# Reading a nanobody interface on chorismate mutase

The surface this binder covers is a helical patch on chorismate mutase from Atopobiaceae, where acidic, polar and nonpolar side chains lie close together. The binder is a nanobody, with binding loops called CDR1, CDR2 and CDR3. Every structure and outcome here is computed, and none comes from a binding measurement.

Target sequence, possibly a single domain: MTNQLELLRQEIDSIDAQIFDLFEQRLTVAKQIGAYKKEHELSVLDSSRENHKRDQVKVSVSNELEPYALELLEVLMKAAKAVQETSDEL

Starting nanobody: QVQLQESGGGLVQAGGSLRLSCAASERTSRIGRMGWFRQAPGREREFLAQINPVLGGTYYAESVKDRTTISRDNAKNTVYLEMNNLNADDTGIYFCAARDLVEIVGPGDFPYWGQGTQVTVSS

Co-folded model of the target and the binder:
């Protein structure tokens, strides 16, 4: 019989799998955004969008979690920029 | 809605190879994940391989990874499955599956399926 700690570890493992699946989905969309911008010569609008994302995070989590959520967002945006700058074609 | 069409099935000799194609109704650059499954009579559907056609990442079921390759050709909106060294246990219906970019489902879930193509391995 599985004990309570093992059940909780299974729950976190399931949540982690969902987080990293969504992470890949987000990067896939980011790559598509990069391809669209390149095709349409749109290069200037990113800083305004990034500040909007930061504002959205602040209302999406509790005050206690906000510093961690903002760190997570910075990693997501860094990864998104990285996949947008690769030369791999879609 | 993504529509998928498998091809390349048929009769194969034991020790031989299969080479399947899956054509998608959408550009593969708009599909977040494509995968291959198979189902033998009386058994549950078995995951074989998946690919992110946009990012290029692949993942294989441990039981078949040493003899299986999934690949893509975005110009043809097609994903391929190759499997070598076939035996009787490889007989079944092979399905292509997909998840588009906007669908939020579990990590192993695919909402869109082809009709399947029969592969029969003879000794």
């Amino acid at each position: 019989m599985t004990n309570q700690l093992e059940l909780l570890r299974q729950e976190i493992d399931s949540i982690d799998a969902q987080i990293f699946d969504l992470f890949e989905q987000r990067l896939t969309v980011a790559k598509q955004i990069g391809a669209y911008k390149k095709e349409h010569e749109l290069s200037v609008l990113d800083s305004s969008r990034e500040n909007h994302k930061r504002d959205q995070v602040k209302v999406s989590v509790s005050n206690e979690l906000e510093p961690y959520a903002l760190e997570l967002l910075e990693v997501l945006m860094k990864a998104a920029k990285a996949v947008q700058e690769t030369s791999d074609e879609l | 809605q993504v529509q998928l069409q498998e091809s390349g099935g048929g009769l194969v000799q034991a020790g031989g190879s299969l080479r399947l194609s899956c054509a998608a109704s959408e550009r593969t650059s708009r599909i977040g994940r494509m995968g291959w499954f198979r189902q033998a009579p009386g058994r549950e559907r078995e995951f074989l391989a998946q690919i992110n056609p946009v990012l290029g990442g692949t993942y294989y079921a441990e039981s078949v990874k040493d003899r299986t390759t999934i690949s893509r050709d975005n110009a043809k909106n097609t994903v391929y499955l190759e499997m070598n060294n076939l035996n009787a246990d490889d007989t079944g219906i092979y399905f292509c599956a997909a998840r588009d970019l906007v669908e939020i489902v579990g990590p192993g879930d695919f909402p869109y399926w082809g009709q399947g193509t029969q592969v029969t391995v003879s000794s």

Numbering is sequential along each chain and follows no antibody scheme. Each trial makes swaps in the template, the best binder so far, and is compared with it.

## 1. Positions 99 and 101

What happens in CDR3 with R to L at position 99 and L to Y at position 101?

Prediction: a loss. Binder R99 forms a salt bridge with target D21 and rests against Q25, while binder L101 lies on target T28 and Q32. The variant has no reliable pose. Leucine cannot pair with an acid and tyrosine needs more room, so either swap could be responsible.

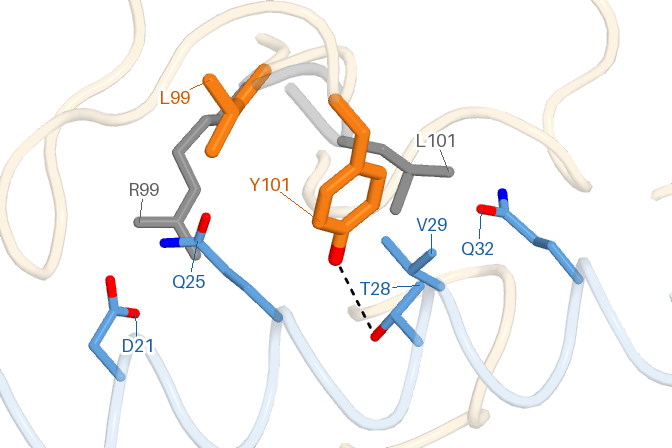
R to L at position 99 and L to Y at position 101 near target D21, Q25, T28 and Q32, with old side chains gray, new ones orange and target residues blue. In every panel, a dashed line is a polar contact in that particular model; the discussion ignores those that don't recur across predictions.

## 2. Positions 54 and 99

How does the binder fare with V to T at position 54 and R to H at position 99?

Prediction: the pair brings a loss. In CDR2, V54 touches target T28, K31 and L90, but the variant cannot be placed with confidence. Threonine roughly keeps valine's shape, whereas histidine, short and mostly neutral, probably cannot replace arginine's bridge to target D21.

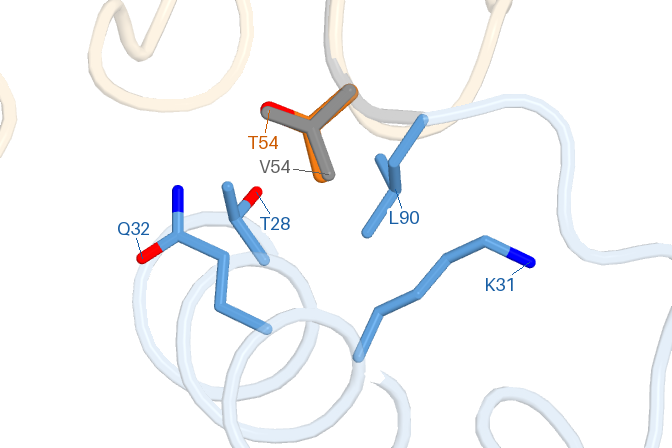
V to T at position 54, with target T28, K31, Q32 and L90.

## 3. Positions 30 and 33

What follows in CDR1 from R to Y at position 30 and R to K at position 33?

Prediction: essentially no change. Position 30 only grazes target Q32 with either residue. K33 keeps the salt bridges that R33 makes to target D21 and E24, as its positive charge allows. The template stays.

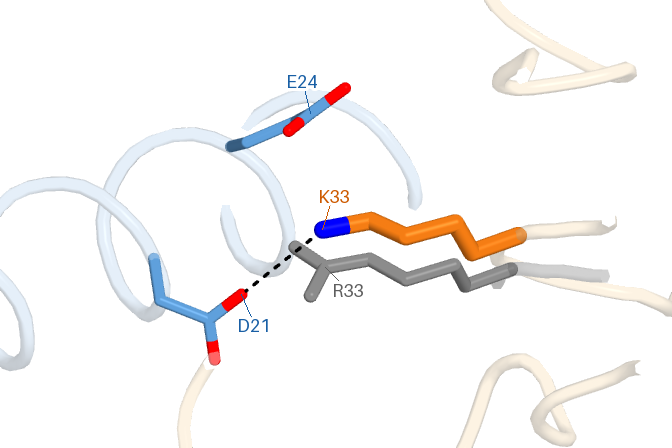
R to K at position 33, with target D21 and E24.

## 4. Position 99

What does R to F at position 99 do alone?

Prediction: a loss, with no dependable pose. An aromatic ring offers no charge to target D21. Leucine, histidine and phenylalanine have each appeared here in weaker designs, and this isolated swap suggests that arginine's charge and reach matter.

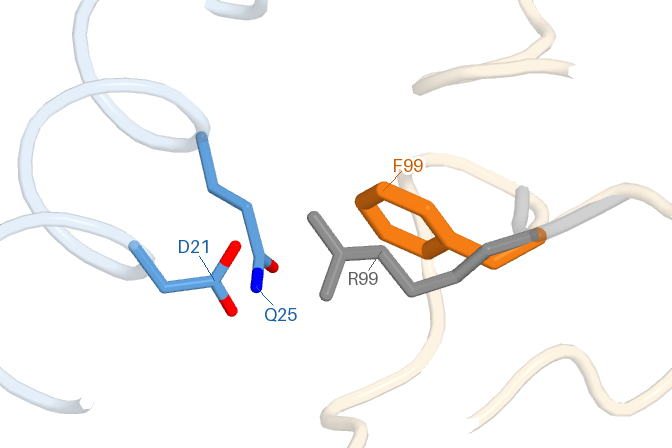
R to F at position 99, laid onto the template's pose beside target D21 and Q25.

## 5. Positions 29 and 32

How does CDR1 respond to S to F at position 29 and G to A at position 32?

Prediction: the result is a loss. Binder S29 makes a backbone hydrogen bond to target Q32 and touches L90, while binder G32 just brushes target T28. The variant's placement is uncertain. A ring at 29 might crowd the loop, but the swaps are not tested separately.

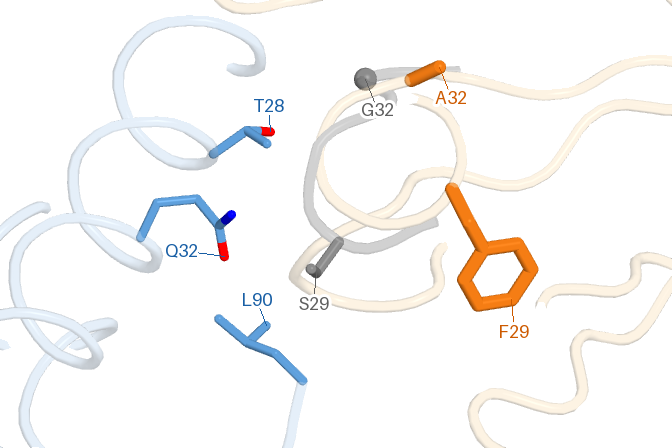
S to F at position 29 and G to A at position 32, laid onto the template's pose near target T28, Q32 and L90.

## 6. Positions 54 and 55

What comes of V to T at position 54 and L to F at position 55, both in CDR2?

Prediction: a gain, and both swaps enter the template. T54 keeps valine's contacts with target T28 and K31, leaves L90 and hydrogen-bonds to Q32. F55 extends leucine's packing on target T28 and K31 to L27 and V83. A hydroxyl suits an amide and a broad ring suits nonpolar neighbors, so both may contribute.

Elsewhere, binder L101 gains a backbone hydrogen bond to target Q25, and binder S29 loses its bond to target Q32.

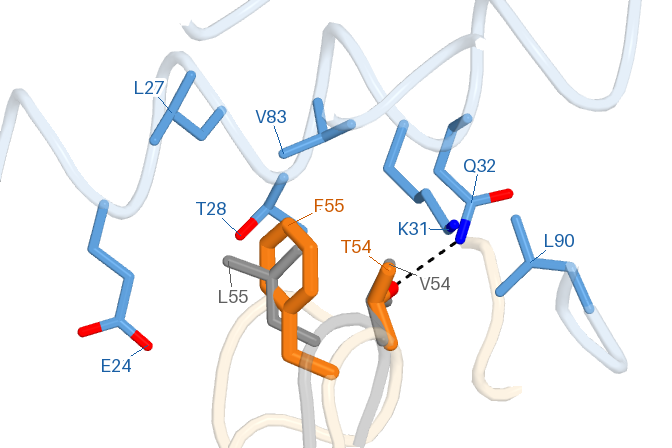
V to T at position 54 and L to F at position 55, with target L27, T28, K31, Q32 and V83.

## 7. Positions 55 and 102

What about F to L at position 55 with V to G at position 102?

Prediction: a large loss. L55 no longer reaches target L27 or V83. In CDR3, G102 keeps valine's backbone bond to target Q25, but binder L101 loses its hold on Q25 and Q32, and binder P107 leaves D21. Glycine may loosen the loop while leucine covers less surface.

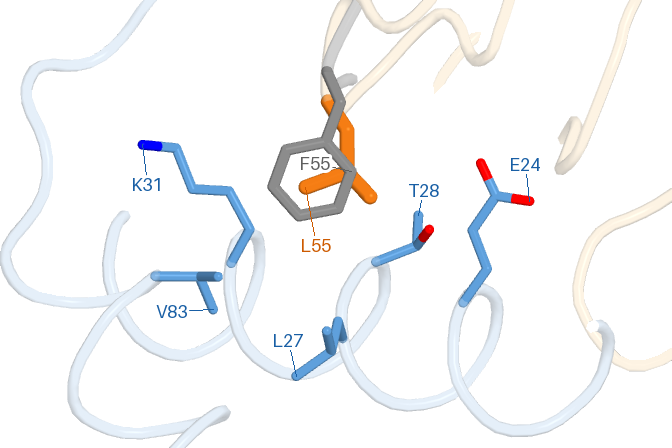
F to L at position 55, with target L27, T28, K31 and V83.

## 8. Positions 55 and 102

And F to L at position 55 with V to L at position 102?

Prediction: this pairing gives a loss. L55 retains target L27, T28 and K31 but misses V83. L102 drops the backbone bond to target Q25 and only skims Q25 and V29. Binder L101 and P107 shed the same contacts as in trial 7, although binder S29 regains its bond to target Q32. Valine's branched shape may help hold CDR3 in place.

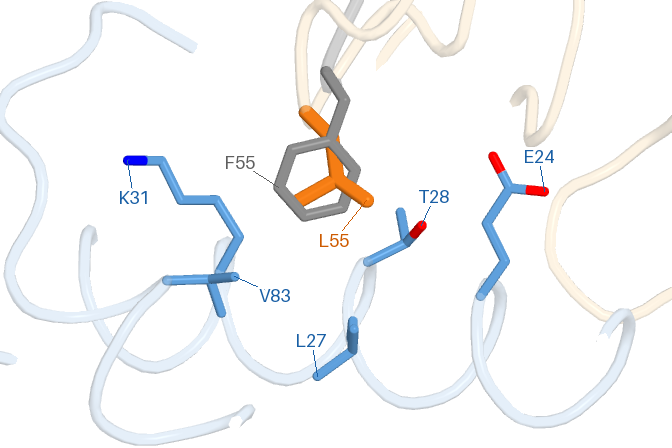
F to L at position 55, beside target E24, L27, T28, K31 and V83.

## 9. Positions 55 and 104

Where does F to L at position 55 lead with I to P at position 104?

Prediction: to a large loss. L55 touches only target T28 and K31. Binder I104 packs against target L22, whereas P104 finds no lasting contact. Binder L101 and V102 lose their backbone bonds to target Q25 and binder P107 leaves Q18, though binder S29 again bonds to target Q32. Proline may distort CDR3, but the ring at 55 is missing too.

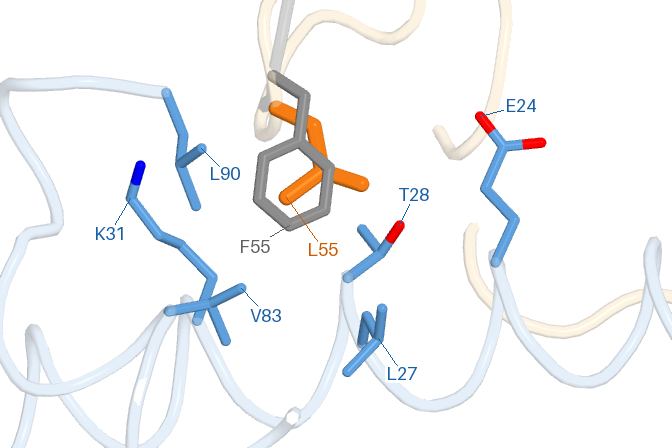
F to L at position 55, among target L27, T28, K31, V83 and L90.

## 10. Positions 29 and 52

What is the effect of S to R at position 29 and N to I at position 52?

Prediction: the loss is large, and no convincing pose emerges. S29 hardly touches target Q32 in this template, but N52 in CDR2 hydrogen-bonds to target E24 and T28. Isoleucine's side chain cannot make those bonds, a plausible cause, though arginine may also interfere.

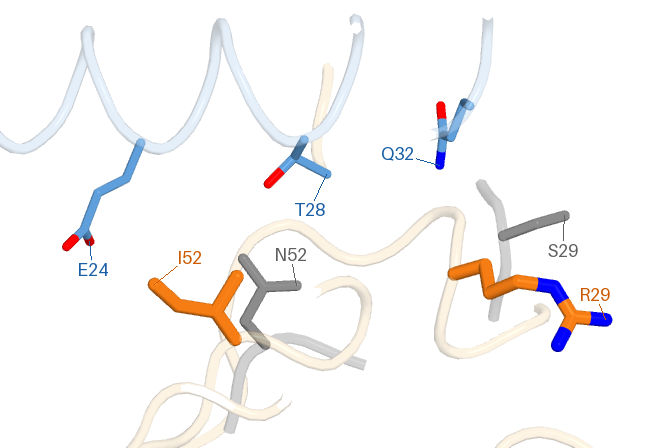
S to R at position 29 and N to I at position 52, with target E24, T28 and Q32.

## 11. Positions 33 and 101

How do R to V at position 33 and L to S at position 101 turn out?

Prediction: a large loss, with the pose unresolved. R33 pairs with target D21, while L101 covers target T28, V29 and Q32 and bonds to Q25 through its backbone. Valine removes the charge and serine most of the packing surface, and either could be costly.

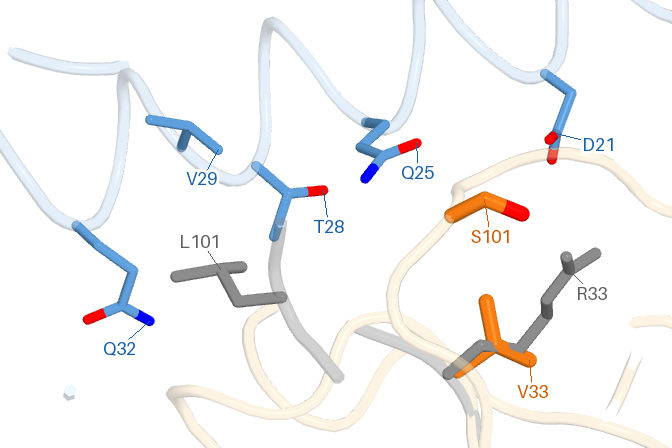
R to V at position 33 and L to S at position 101, laid onto the template's pose near target D21, T28, V29 and Q32.

## 12. Positions 29 and 101

What results from S to T at position 29 and L to V at position 101?

Prediction: a large loss follows, without a trustworthy pose. S29 is only marginally in contact with target Q32. Valine may fall short of target T28, V29 and Q32, which L101 covers. Leucine's fit could be specific, although every replacement for it comes with a second swap.

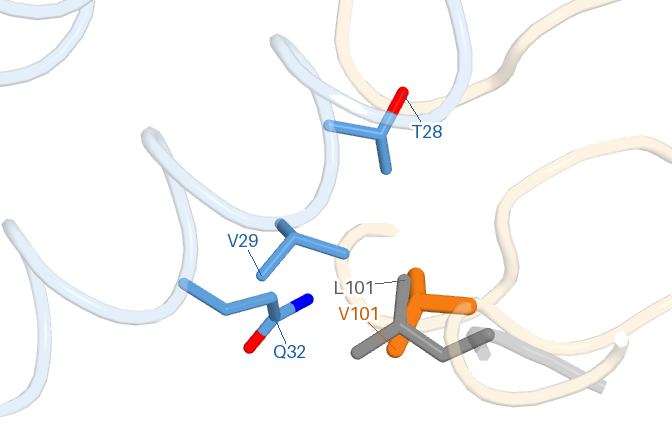
L to V at position 101, with target T28, V29 and Q32.

## 13. Position 104

What does I to R at position 104 change?

Prediction: alone, it causes a large loss. I104 meets target L22 in a nonpolar contact, and the arginine variant has no credible placement. A long, charged side chain probably suits that surface poorly.

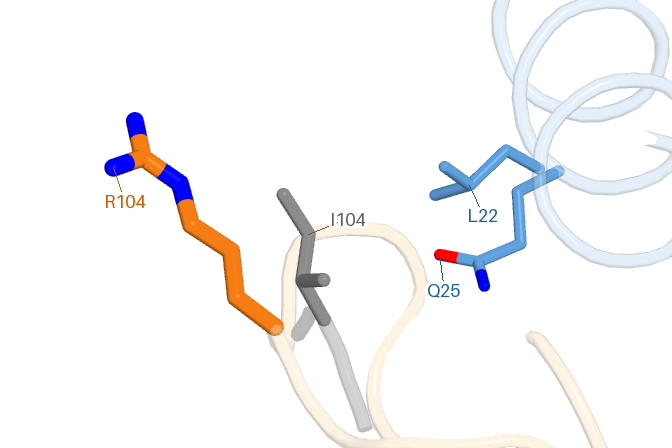
I to R at position 104, with target L22 and Q25.

## 14. Position 103

How does E to M at position 103, in CDR3, affect the design?

Prediction: a large loss, and the pose becomes uncertain. E103 bonds to target Q25 through its backbone, which methionine shares, so the contacts do not explain this result.

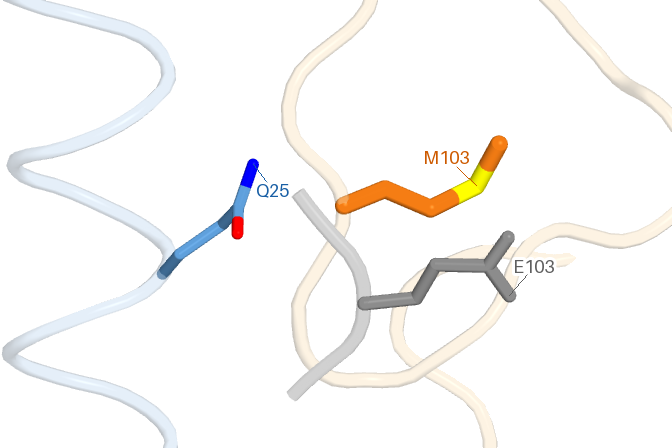
E to M at position 103, with target Q25.

## 15. Positions 55 and 107

What happens with F to P at position 55 and P to L at position 107?

Prediction: together they bring a large loss and no settled pose. Proline is unlikely to span target L27, T28, K31 and V83 as F55 does. Leucine replaces the rigid P107, which sits on target A17, Q18 and D21. Both loops may change shape.

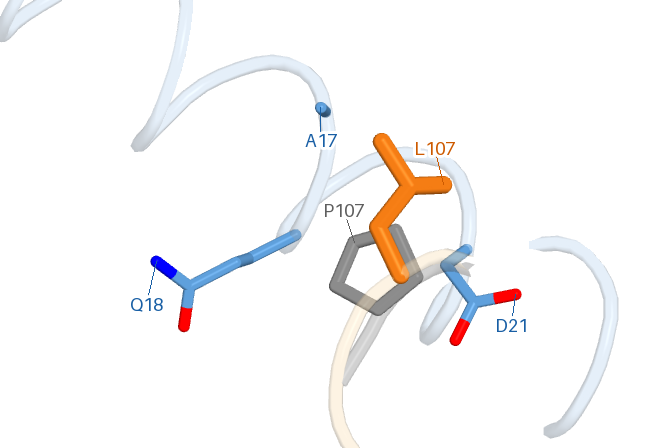
P to L at position 107, laid onto the template's pose beside target A17, Q18 and D21.

## 16. Position 33

What does R to K at position 33 do by itself?

Prediction: the design holds about level. R33 bridges to target D21 in this template, and K33 reaches both D21 and E24. Either positive residue seems to serve, and the template keeps arginine.

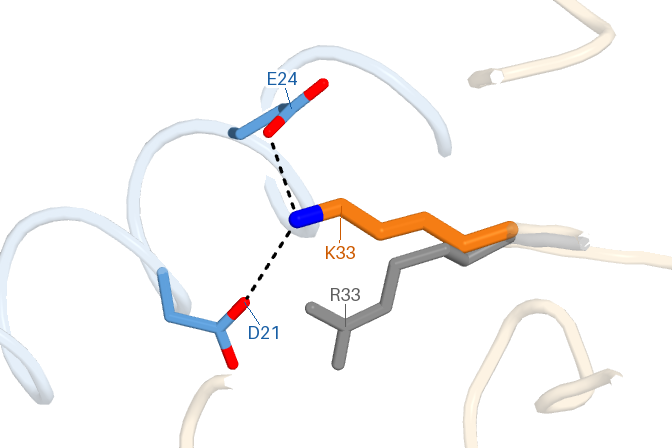
R to K at position 33, with target D21 and E24.

## 17. Positions 29 and 54

How about S to N at position 29 and T to K at position 54?

Prediction: a large loss, with no reliable placement. T54 packs on target T28 and K31 and bonds to Q32, so lysine may crowd the site or repel K31. S29 only brushes target Q32, yet every variant replacing it loses ground, so that swap cannot be dismissed.

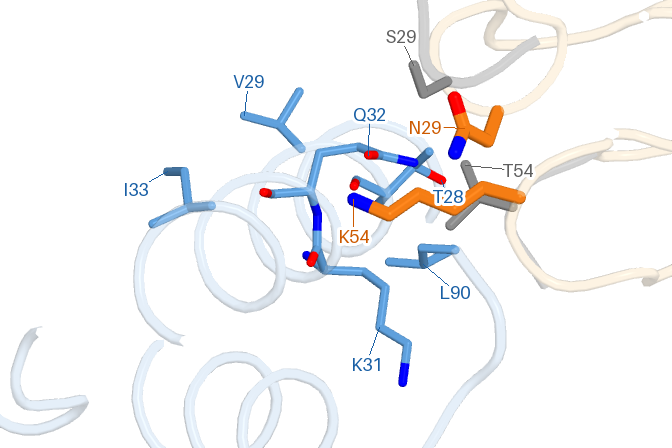
S to N at position 29 and T to K at position 54, laid onto the template's pose near target T28, K31, Q32 and L90.

## 18. Position 32

What comes of G to F at position 32?

Prediction: a gain, and the swap is kept. Binder G32 has no persistent target contact, whereas F32 lies against target E24, Q25 and T28. The ring probably fills vacant space along the carbon portions of these polar side chains, outweighing the lost backbone bond from binder V102 to target Q25. Since a ring fits here, alanine's size is an unlikely explanation for trial 5.

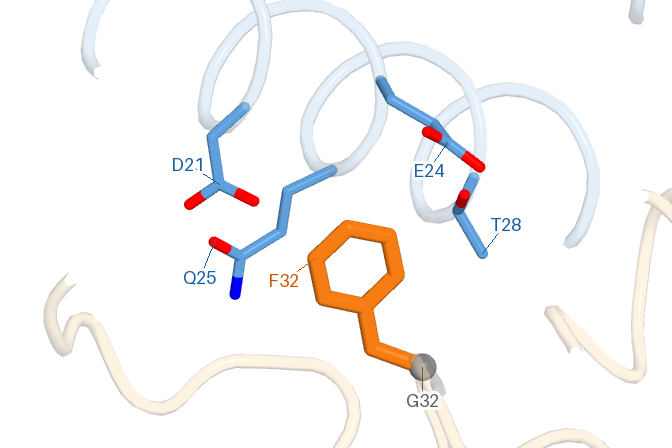
G to F at position 32, with target D21, E24, Q25 and T28.

## The best design

The best design carries G to F at position 32, V to T at position 54 and L to F at position 55. It shows a large predicted gain over the start, and its modelled interface is moderately confident.

Final nanobody: QVQLQESGGGLVQAGGSLRLSCAASERTSRIFRMGWFRQAPGREREFLAQINPTFGGTYYAESVKDRTTISRDNAKNTVYLEMNNLNADDTGIYFCAARDLVEIVGPGDFPYWGQGTQVTVSS

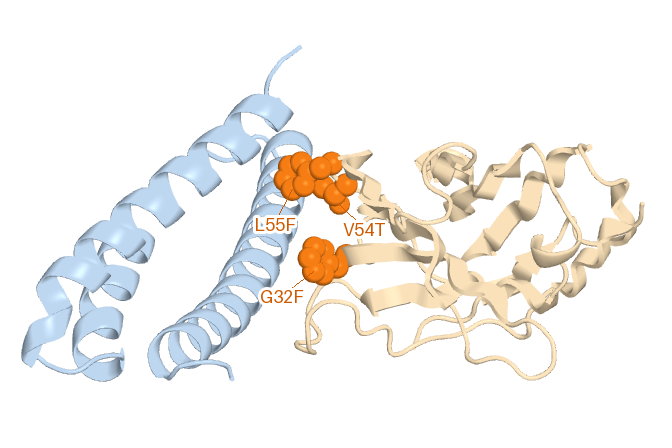
The whole final complex, with the target pale blue, the binder pale orange and side chains that differ from the start as orange spheres.

## What this target wants

The predictions favor positive charge facing the target's acids: binder R99 at D21, and arginine or lysine at binder position 33 beside D21 and E24. They also favor small polar partners, with binder N52 bonding to target E24 and T28, and binder T54 to target Q32.

The preferred packing uses rings, with binder F32 over target E24, Q25 and T28, and binder F55 reaching target L27 and V83, though F55 is never tested alone. In CDR3, L101 covers target T28, V29 and Q32, I104 meets target L22, and P107 rests on target A17, Q18 and D21. The backbones of binder L101 and E103 bond to target Q25.

Isolated swaps argue against phenylalanine at binder position 99, methionine at 103 and arginine at 104. With less certainty, paired swaps discourage replacing binder S29, N52, L101, V102 or P107, removing the charge at 33, putting lysine at 54 or shrinking the ring at 55.